# Shaping a nanobody against a WYL domain-containing protein

An aspartate on a surface loop, flanked by a leucine and a serine, marked the center of the binding site on this target, a WYL domain-containing protein from Clostridium. The binder was a nanobody, numbered here sequentially along its chain rather than by an antibody convention.

Target sequence: MNKEFVQAVHEKKLILLKFHSNEKGIITRTCVPFDFGPSKIYKDGQNRYHFYDLDSPSNNHNLSILPTQIINIEVLSKSFEPSDFVTWSKINWFLKRDWGKYS

Starting nanobody: QVQLVESGGGLVQAGGSLRLSCGASGTIGDDVLVGWYRQASGKQRELVASIYRGDVTNYADSVKGRFTISRDNAKNTVYLQMNSLKPEDTAVYYCKAHNLASRGGAEYWGQGTQVTVSS

Folding the sequences together gives this model.
């Protein structure tokens, strides 16, 4: 598991994610790191990194990518609040974290 | 409610420069990400540059070294300085504000400003 991703989840830090986009080539996004585990959208059982993409040009901010798509993760000095991004009531993380009531 | 107004677009020759401005009416808050996006005719909208709280920046590779995003908090305005313009920079440029402290109606888009770069 990517060490920068895990650090950013535990420390609640924003990241710059550089990655191979399936449709757009190599791009960089300002993200909130969410989780690492299987995706409900991709029916291949493979673990993906899940992010909230703050820079998304559309209403779809969910970003889920394979480990091989990551080029670089830079952990930023700015923090995020889980309450701003976790808007669902049933929370079931693969990667354990201490996000208070959003754990 | 926040309204965003872009200005500074126009027609310019290749190699020229333009400065786009994104002014906000109303309160955006301190935890805001402001981005410039562009959409060329027949293409998907793409990120050009973004700035968080005045100092954390992200640039598309196609504009790195040519474009600079900056924020003037006193004027509640975000700028995109575009140098060494190329015909492929021709697009409608949109400003977006995303308030990290809220969800739902937290994203605000401007109506866009046309940039046309002639060869």
């Amino acid at each position: 598991m990517n060490k920068e991703f895990v650090q950013a989840v535990h420390e609640k830090k924003l990241i710059l994610l550089k990655f191979h986009s399936n449709e757009k080539g190599i791009i960089t996004r300002t993200c909130v790191p969410f989780d690492f585990g299987p995706s409900k959208i991709y029916k291949d059982g493979q673990n993906r990194y899940h992010f909230y993409d703050l820079d998304s040009p559309s209403n779809n901010h969910n970003l889920s990518i394979l480990p091989t798509q990551i080029i670089n993760i830079e952990v930023l000095s700015k923090s995020f609040e889980p309450s701003d991004f976790v808007t669902w009531s049933k929370i079931n993380w693969f990667l354990k974290r201490d996000w208070g009531k959003y754990s | 409610q926040v309204q965003l107004v872009e200005s500074g677009g126009g027609l310019v020759q290749a190699g020229g420069s333009l400065r786009l401005s994104c002014g906000a009416s109303g309160t955006i808050g301190d935890d805001v990400l402001v981005g410039w996006y562009r959409q060329a005719s027949g293409k998907q909208r793409e990120l050009v540059a973004s700035i968080y709280r005045g100092d954390v920046t992200n640039y598309a590779d196609s504009v790195k070294g040519r474009f600079t995003i900056s924020r003037d908090n006193a004027k509640n305005t975000v700028y995109l300085q575009m140098n060494s313009l190329k015909p492929e920079d021709t697009a409608v440029y949109y400003c977006k504000a995303h308030n990290l402290a809220s969800r739902g109606g937290a994203e605000y888009w401007g109506q866009g400003t046309q940039v046309t770069v002639s060869s």

That aspartate, target Asp55, formed hydrogen bonds with Ser50 and Asn58 in the nanobody's second complementarity-determining region (CDR2). Binder Tyr37 and Lys96 bonded to the backbone of the same target loop, while binder Leu33 and Leu100 rested against target Leu54.

All structures and binding effects described here, however plausible, were computed rather than measured. Each trial altered the best design so far, called the incumbent, and was judged against it.

## Around target Lys78 and Leu54

Trial 1, R53Y, was predicted to be harmless, though no improvement. Arg53 in CDR2 had lain against target Lys78, bringing like charges together, whereas the tyrosine made no lasting contact. Relief from repulsion may have been offset by lost packing. The starting design remained the incumbent.

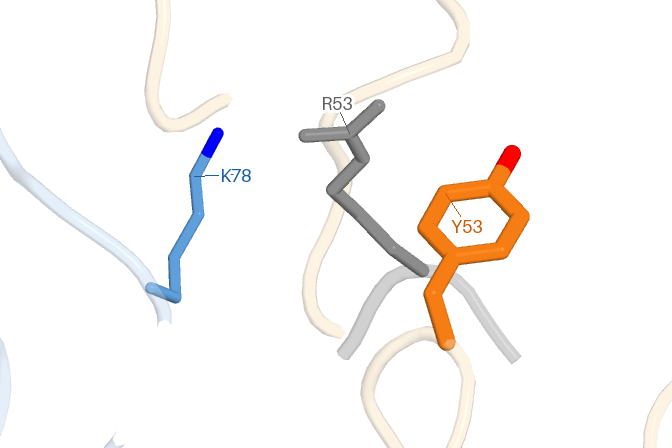
R53Y beside target Lys78, with the old side chain in gray, the new one in orange and the target in blue. In every panel, a dashed line is a polar contact in that particular model; the discussion ignores those that don't recur across predictions.

In trial 2, V56P+L100E+A101I was predicted to diminish binding severely. Binder Val56 had touched target Lys78, binder Leu100 had covered target Leu54 and Phe85, and binder Ala101 had grazed target Asp84. The variant could not be placed reliably on the target and was dropped. A carboxylate on a hydrophobic patch was a plausible cause, but the changes were not tested separately.

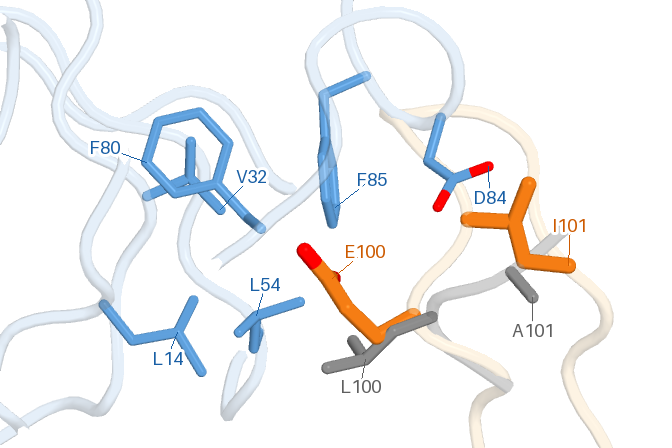
L100E and A101I overlaid on the incumbent's pose, near target Leu54, Asp84 and Phe85.

Trial 3 introduced L33D, which was predicted to be very harmful. Leu33 in CDR1 had made a nonpolar contact with target Leu54, and with aspartate no dependable complex emerged. The acid probably gave up that packing while bringing negative charge toward target Asp55. Leucine stayed.

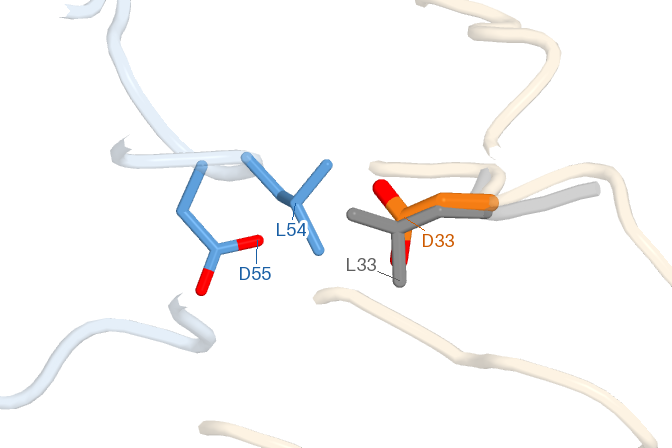
L33D superimposed on the incumbent's pose, with target Leu54 and Asp55.

Y52R, in trial 4, was predicted to diminish binding sharply and was discarded. The binder's Tyr52 had spanned target Leu14 and Lys78, while the arginine variant had no well-defined position. An aromatic ring can lie against both a leucine and the hydrocarbon stem of a lysine, whereas arginine would be expected to repel the lysine's charged tip.

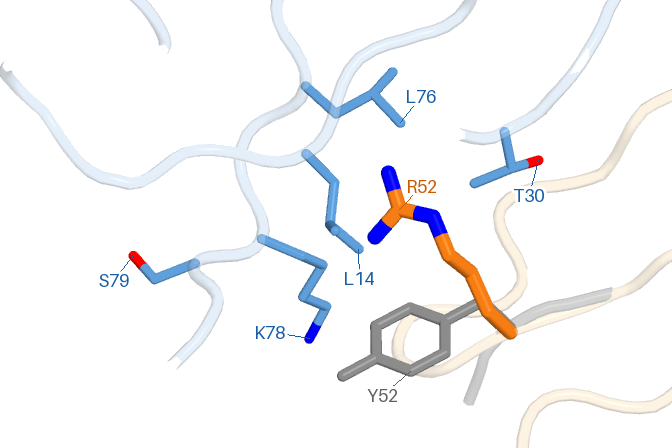
Y52R laid onto the incumbent's pose, among target Leu14, Leu76 and Lys78.

Trial 5 combined Y52H+D55G+A101T and was predicted to be highly harmful. Binder Asp55 and Ala101 had only brushed target Lys78 and Asp84, respectively, so losing the tyrosine's packing was the likeliest explanation. With simultaneous changes and no trustworthy bound structure, this remained an inference. The incumbent stood.

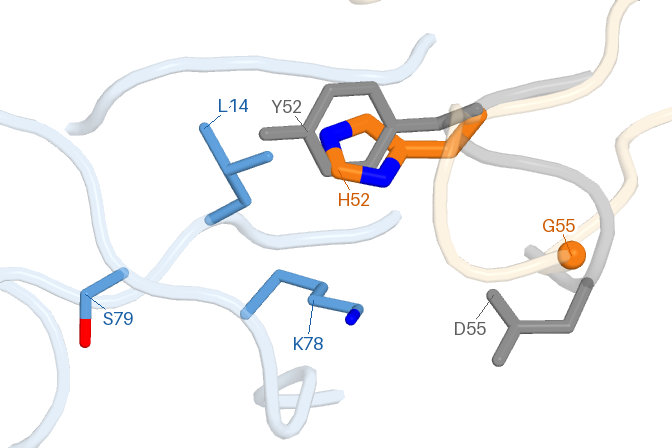
Y52H and D55G overlaid on the incumbent's pose, with target Leu14, Lys78 and Ser79.

## The target's Asp55 loop and its neighbors

In trial 6, N58S was predicted to diminish binding. Binder Asn58 had linked target Asp55 and the backbone of target Thr28 through hydrogen bonds, and had also touched Leu16 and Thr28 there. Serine kept only the packing against Thr28, probably because it was too short to span strand and loop. A new salt bridge from binder Asp31 to target Lys78 did not make up the difference, and asparagine was retained.

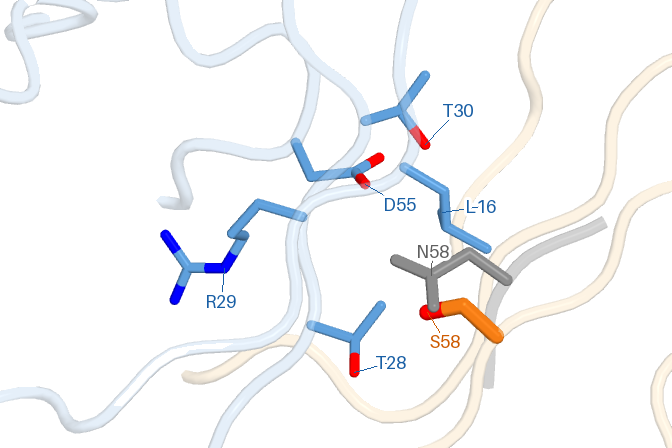
N58S with target Leu16, Thr28 and Asp55.

L33G+A101P+S102W, the seventh trial, was predicted to be very harmful and was set aside. It removed the binder side chain at position 33 that had met target Leu54, and put a rigid proline and a bulky tryptophan where CDR3 had skimmed target Asp84. Either a cavity or a distorted loop could have been responsible, but no reliable complex was available to distinguish them.

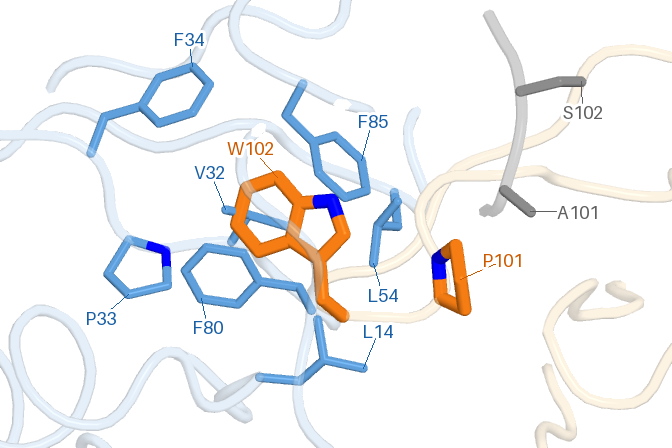
S102W and A101P superimposed on the incumbent's pose, near target Val32, Phe80 and Phe85.

Trial 8, K96L, was predicted to diminish binding greatly. Lys96 in CDR3 had donated hydrogen bonds to the backbone of target Leu54 and Ser56, on either side of the central aspartate. A leucine side chain offers nothing to backbone carbonyls, which may explain why the variant found no convincing placement. Lysine was kept.

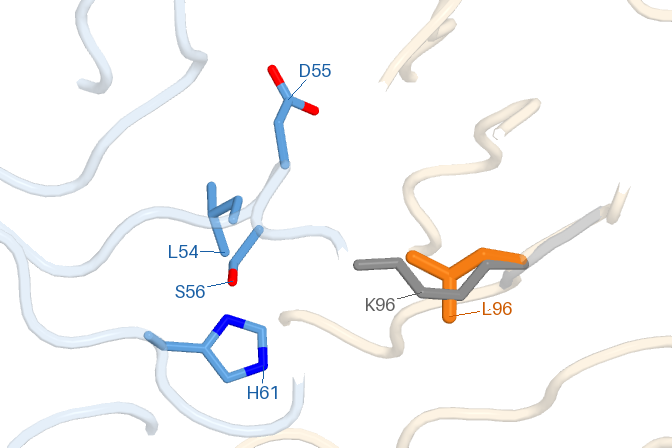
K96L laid onto the incumbent's pose, with target Leu54, Asp55, Ser56 and His61.

In trial 9, Y52R+K96L+H98K was predicted to be severely harmful and was not adopted. Binder His98 had leaned on the target's own Tyr52, and the variant's contacts could not be assigned with confidence. Because Y52R and K96L had each fared badly alone, the trial revealed little about H98K.

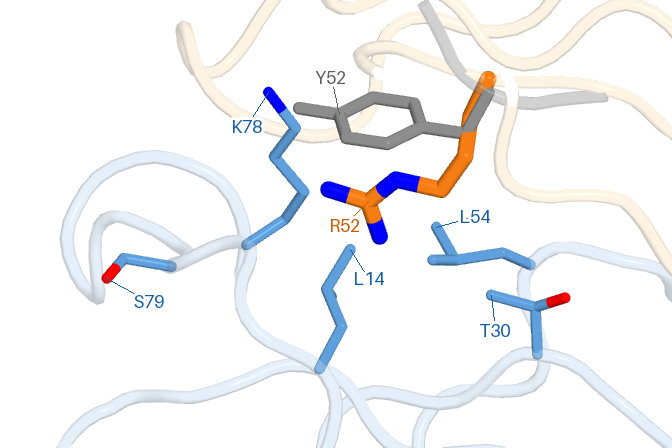
Y52R from the combined variant, overlaid on the incumbent's pose near target Leu14, Leu54 and Lys78.

Trial 10 tested Y52K, which was predicted to diminish binding drastically. The ring that had met target Leu14 and Lys78 was gone, and the bound arrangement became uncertain. Lysine thus behaved like arginine, suggesting that a flexible cation was a poor substitute beside Lys78. The starting design was still the incumbent.

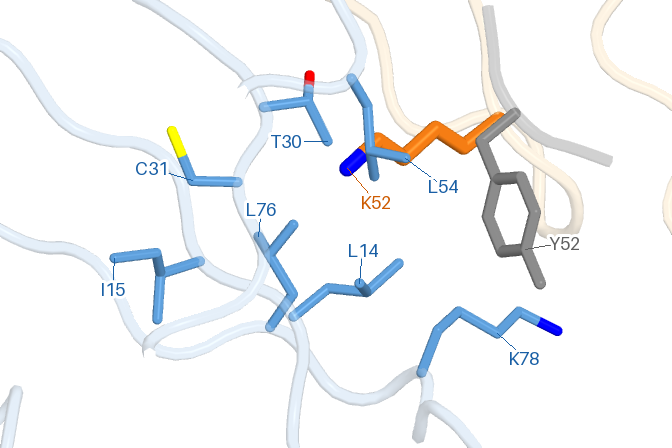
Y52K superimposed on the incumbent's pose, with target Leu14, Thr30 and Lys78.

## CDR3 between target His61 and Lys78

E107S, in trial 11, was predicted to leave binding essentially unchanged. Binder Glu107 had hydrogen-bonded to target His61, which serine hardly reached. Meanwhile binder His98 gained a contact with that histidine and a hydrogen bond to target Tyr52, perhaps compensating. The change was not carried forward.

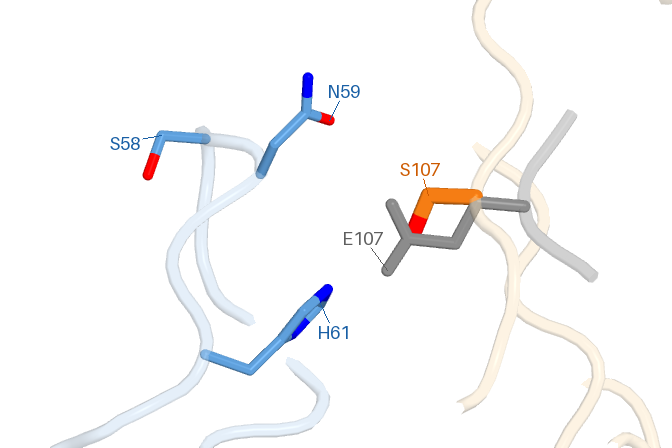
E107S beside target Ser58, Asn59 and His61.

Trial 12, R53I+H98I+A101S, was predicted to boost binding. Binder Ile53 made no persistent contact, ending the close approach of like charges at target Lys78. Binder Ile98 packed against target Leu54, where histidine had met target Tyr52, and binder Ser101 grazed target Asp84 much as alanine had. Binder Asp31 also gained a salt bridge to Lys78.

Better charge pairing and nonpolar cover for Leu54 were both plausible contributors, but no single change could take the credit. All three passed into the new incumbent.

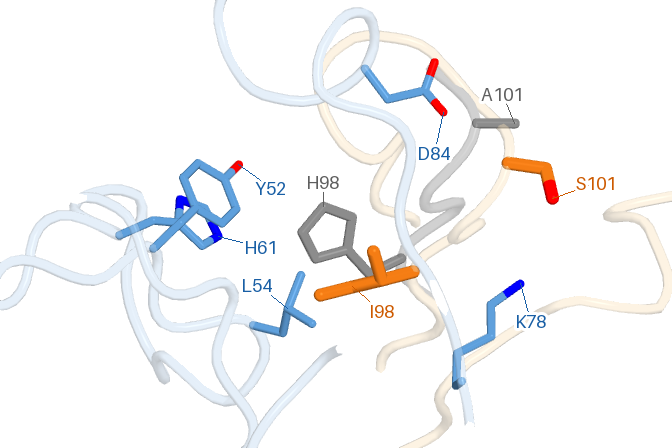
H98I and A101S with target Tyr52, Leu54 and Asp84.

In trial 13, L100R was predicted to be very harmful. In the new incumbent, binder Leu100 lay against target Leu54 and Lys78, and with arginine no credible complex formed. Positive charge probably suited neither neighbor. The result was consistent with the earlier glutamate-containing variant, and leucine stayed.

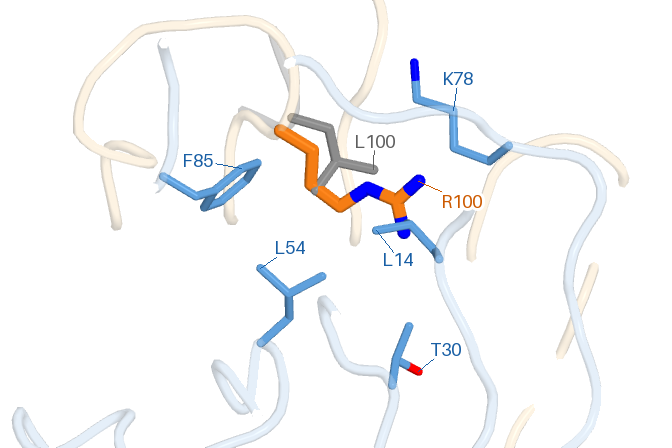
L100R laid onto the incumbent's pose, near target Leu54, Lys78 and Phe85.

## From target Asp55 toward Phe85

Trial 14, L33Y, was predicted to be helpful. Binder Leu33 had touched target Thr30 and Leu54. Tyrosine kept the Leu54 contact, extended to target Asp55, and hydrogen-bonded to both that aspartate and the Leu54 backbone. Binder Tyr37 also gained a bond to the backbone of target Ser56, although binder Asp31 lost its salt bridge and sat near the like charge of target Asp84.

Unlike the aspartate tried here earlier, tyrosine apparently matched both characters of the loop, offering a ring to the leucine and a hydroxyl donor to the acid. This variant became the incumbent.

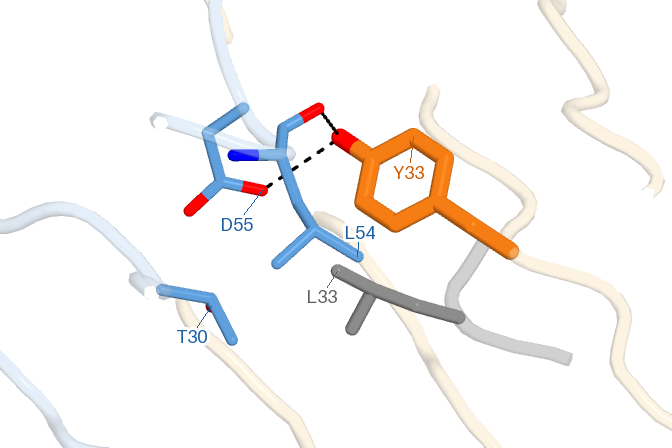
L33Y with target Thr30, Leu54 and Asp55.

D31P+Y33S+L100Q, in trial 15, was predicted to diminish binding steeply and was rejected. Binder Ser33 scarcely reached target Leu54 and made none of the tyrosine's hydrogen bonds. Binder Leu100 had by then settled against target Asp84 and Phe85, and glutamine kept only the former contact. Binder Pro31 removed a repulsion with Asp84 but made no steady contact itself. The losses at positions 33 and 100 probably outweighed that relief, in unknown proportions.

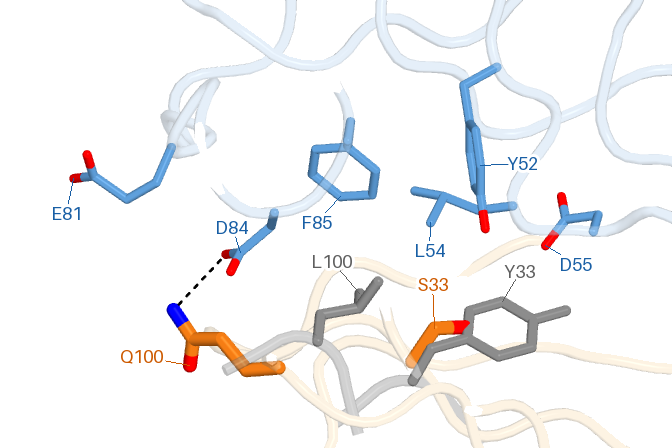
L100Q and Y33S with target Leu54, Asp55, Asp84 and Phe85.

Trial 16 made the change S50A, which was predicted to be highly harmful. Binder Ser50 had hydrogen-bonded to target Asp55, whereas alanine merely brushed it, and binder Tyr33 lost its bond to the target's Leu54 backbone as well. An enclosed carboxylate needs donors to replace the water it sheds, which may explain the large cost of removing a hydroxyl. Serine was retained.

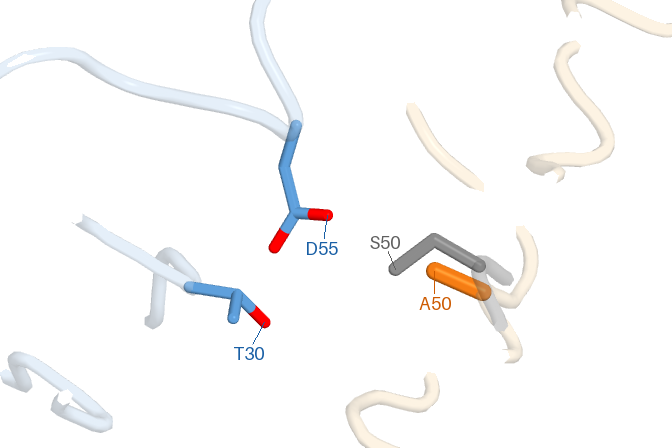
S50A beside target Thr30 and Asp55.

In trial 17, Y33S+Y52F+N58G was predicted to diminish binding greatly, leaving the incumbent in place. Binder Tyr33 and Asn58 had both bonded to target Asp55, and binder Tyr52 had rested on target Leu14 and Leu54. The variant had no reliable bound position. Stripping partners from the aspartate was a likely cause, so the conservative Y52F could not be judged separately.

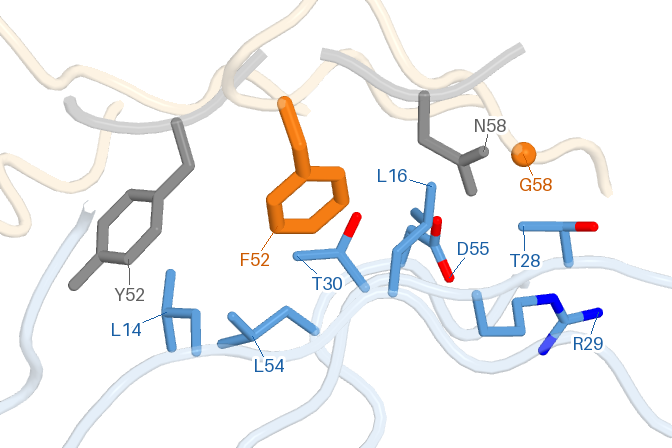
Y52F and N58G with target Leu14, Thr28, Leu54 and Asp55.

G105F, in trial 18, was predicted to boost binding and was kept. Gly105 in CDR3 had made no consistent contact, whereas phenylalanine nestled among target Val32, Tyr52, Asp84 and Phe85. The ring probably helped by covering this largely hydrophobic patch. Elsewhere, binder Asp31 regained its salt bridge to target Lys78 and no longer crowded Asp84, although binder Tyr37 lost its bond to the target's Ser56 backbone.

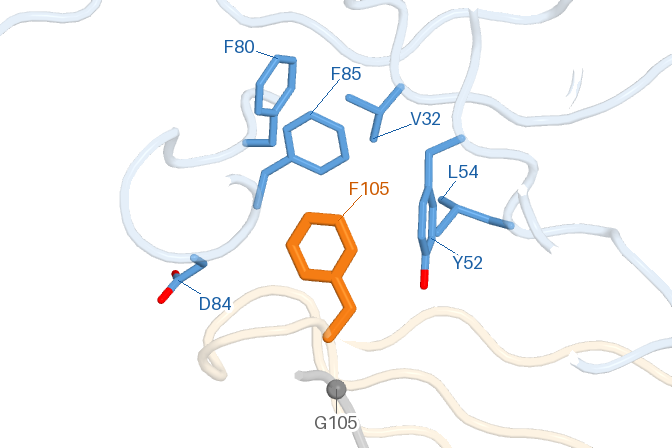
G105F among target Val32, Tyr52, Asp84 and Phe85.

## The whole interface

The best design carried L33Y+R53I+H98I+A101S+G105F. It was predicted to bind far better than the starting nanobody, and its interface was modelled with confidence.

Final nanobody: QVQLVESGGGLVQAGGSLRLSCGASGTIGDDVYVGWYRQASGKQRELVASIYIGDVTNYADSVKGRFTISRDNAKNTVYLQMNSLKPEDTAVYYCKAINLSSRGFAEYWGQGTQVTVSS

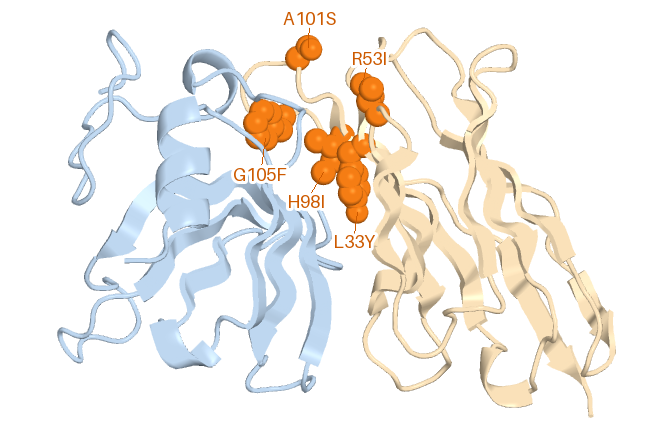
The final complex, with the target in pale blue, the binder in pale orange and the side chains that differ from the start as orange spheres.

The predictions favored a binder that surrounded the target's Asp55 loop with hydrogen-bond donors. Binder Tyr33, Ser50 and Asn58 engaged the aspartate, while binder Lys96 and Tyr37 held the loop's backbone. Around this polar center they favored nonpolar and aromatic cover: binder Ile98 and Leu100 on target Leu54, binder Tyr52 across target Leu14 and Lys78, and binder Phe105 on the patch containing target Val32 and Phe85. The case for Ile98 rested on a combined change, and binder positions 53 and 107 tolerated the substitutions tried.

The changes to avoid, according to the predictions, were removing or shortening the donors at binder positions 50, 58 and 96, placing an acid at 33, and placing a positive charge at 52 or 100. Very small residues at 33 and other polar residues at 100 also looked unfavorable, though they appeared only alongside other changes.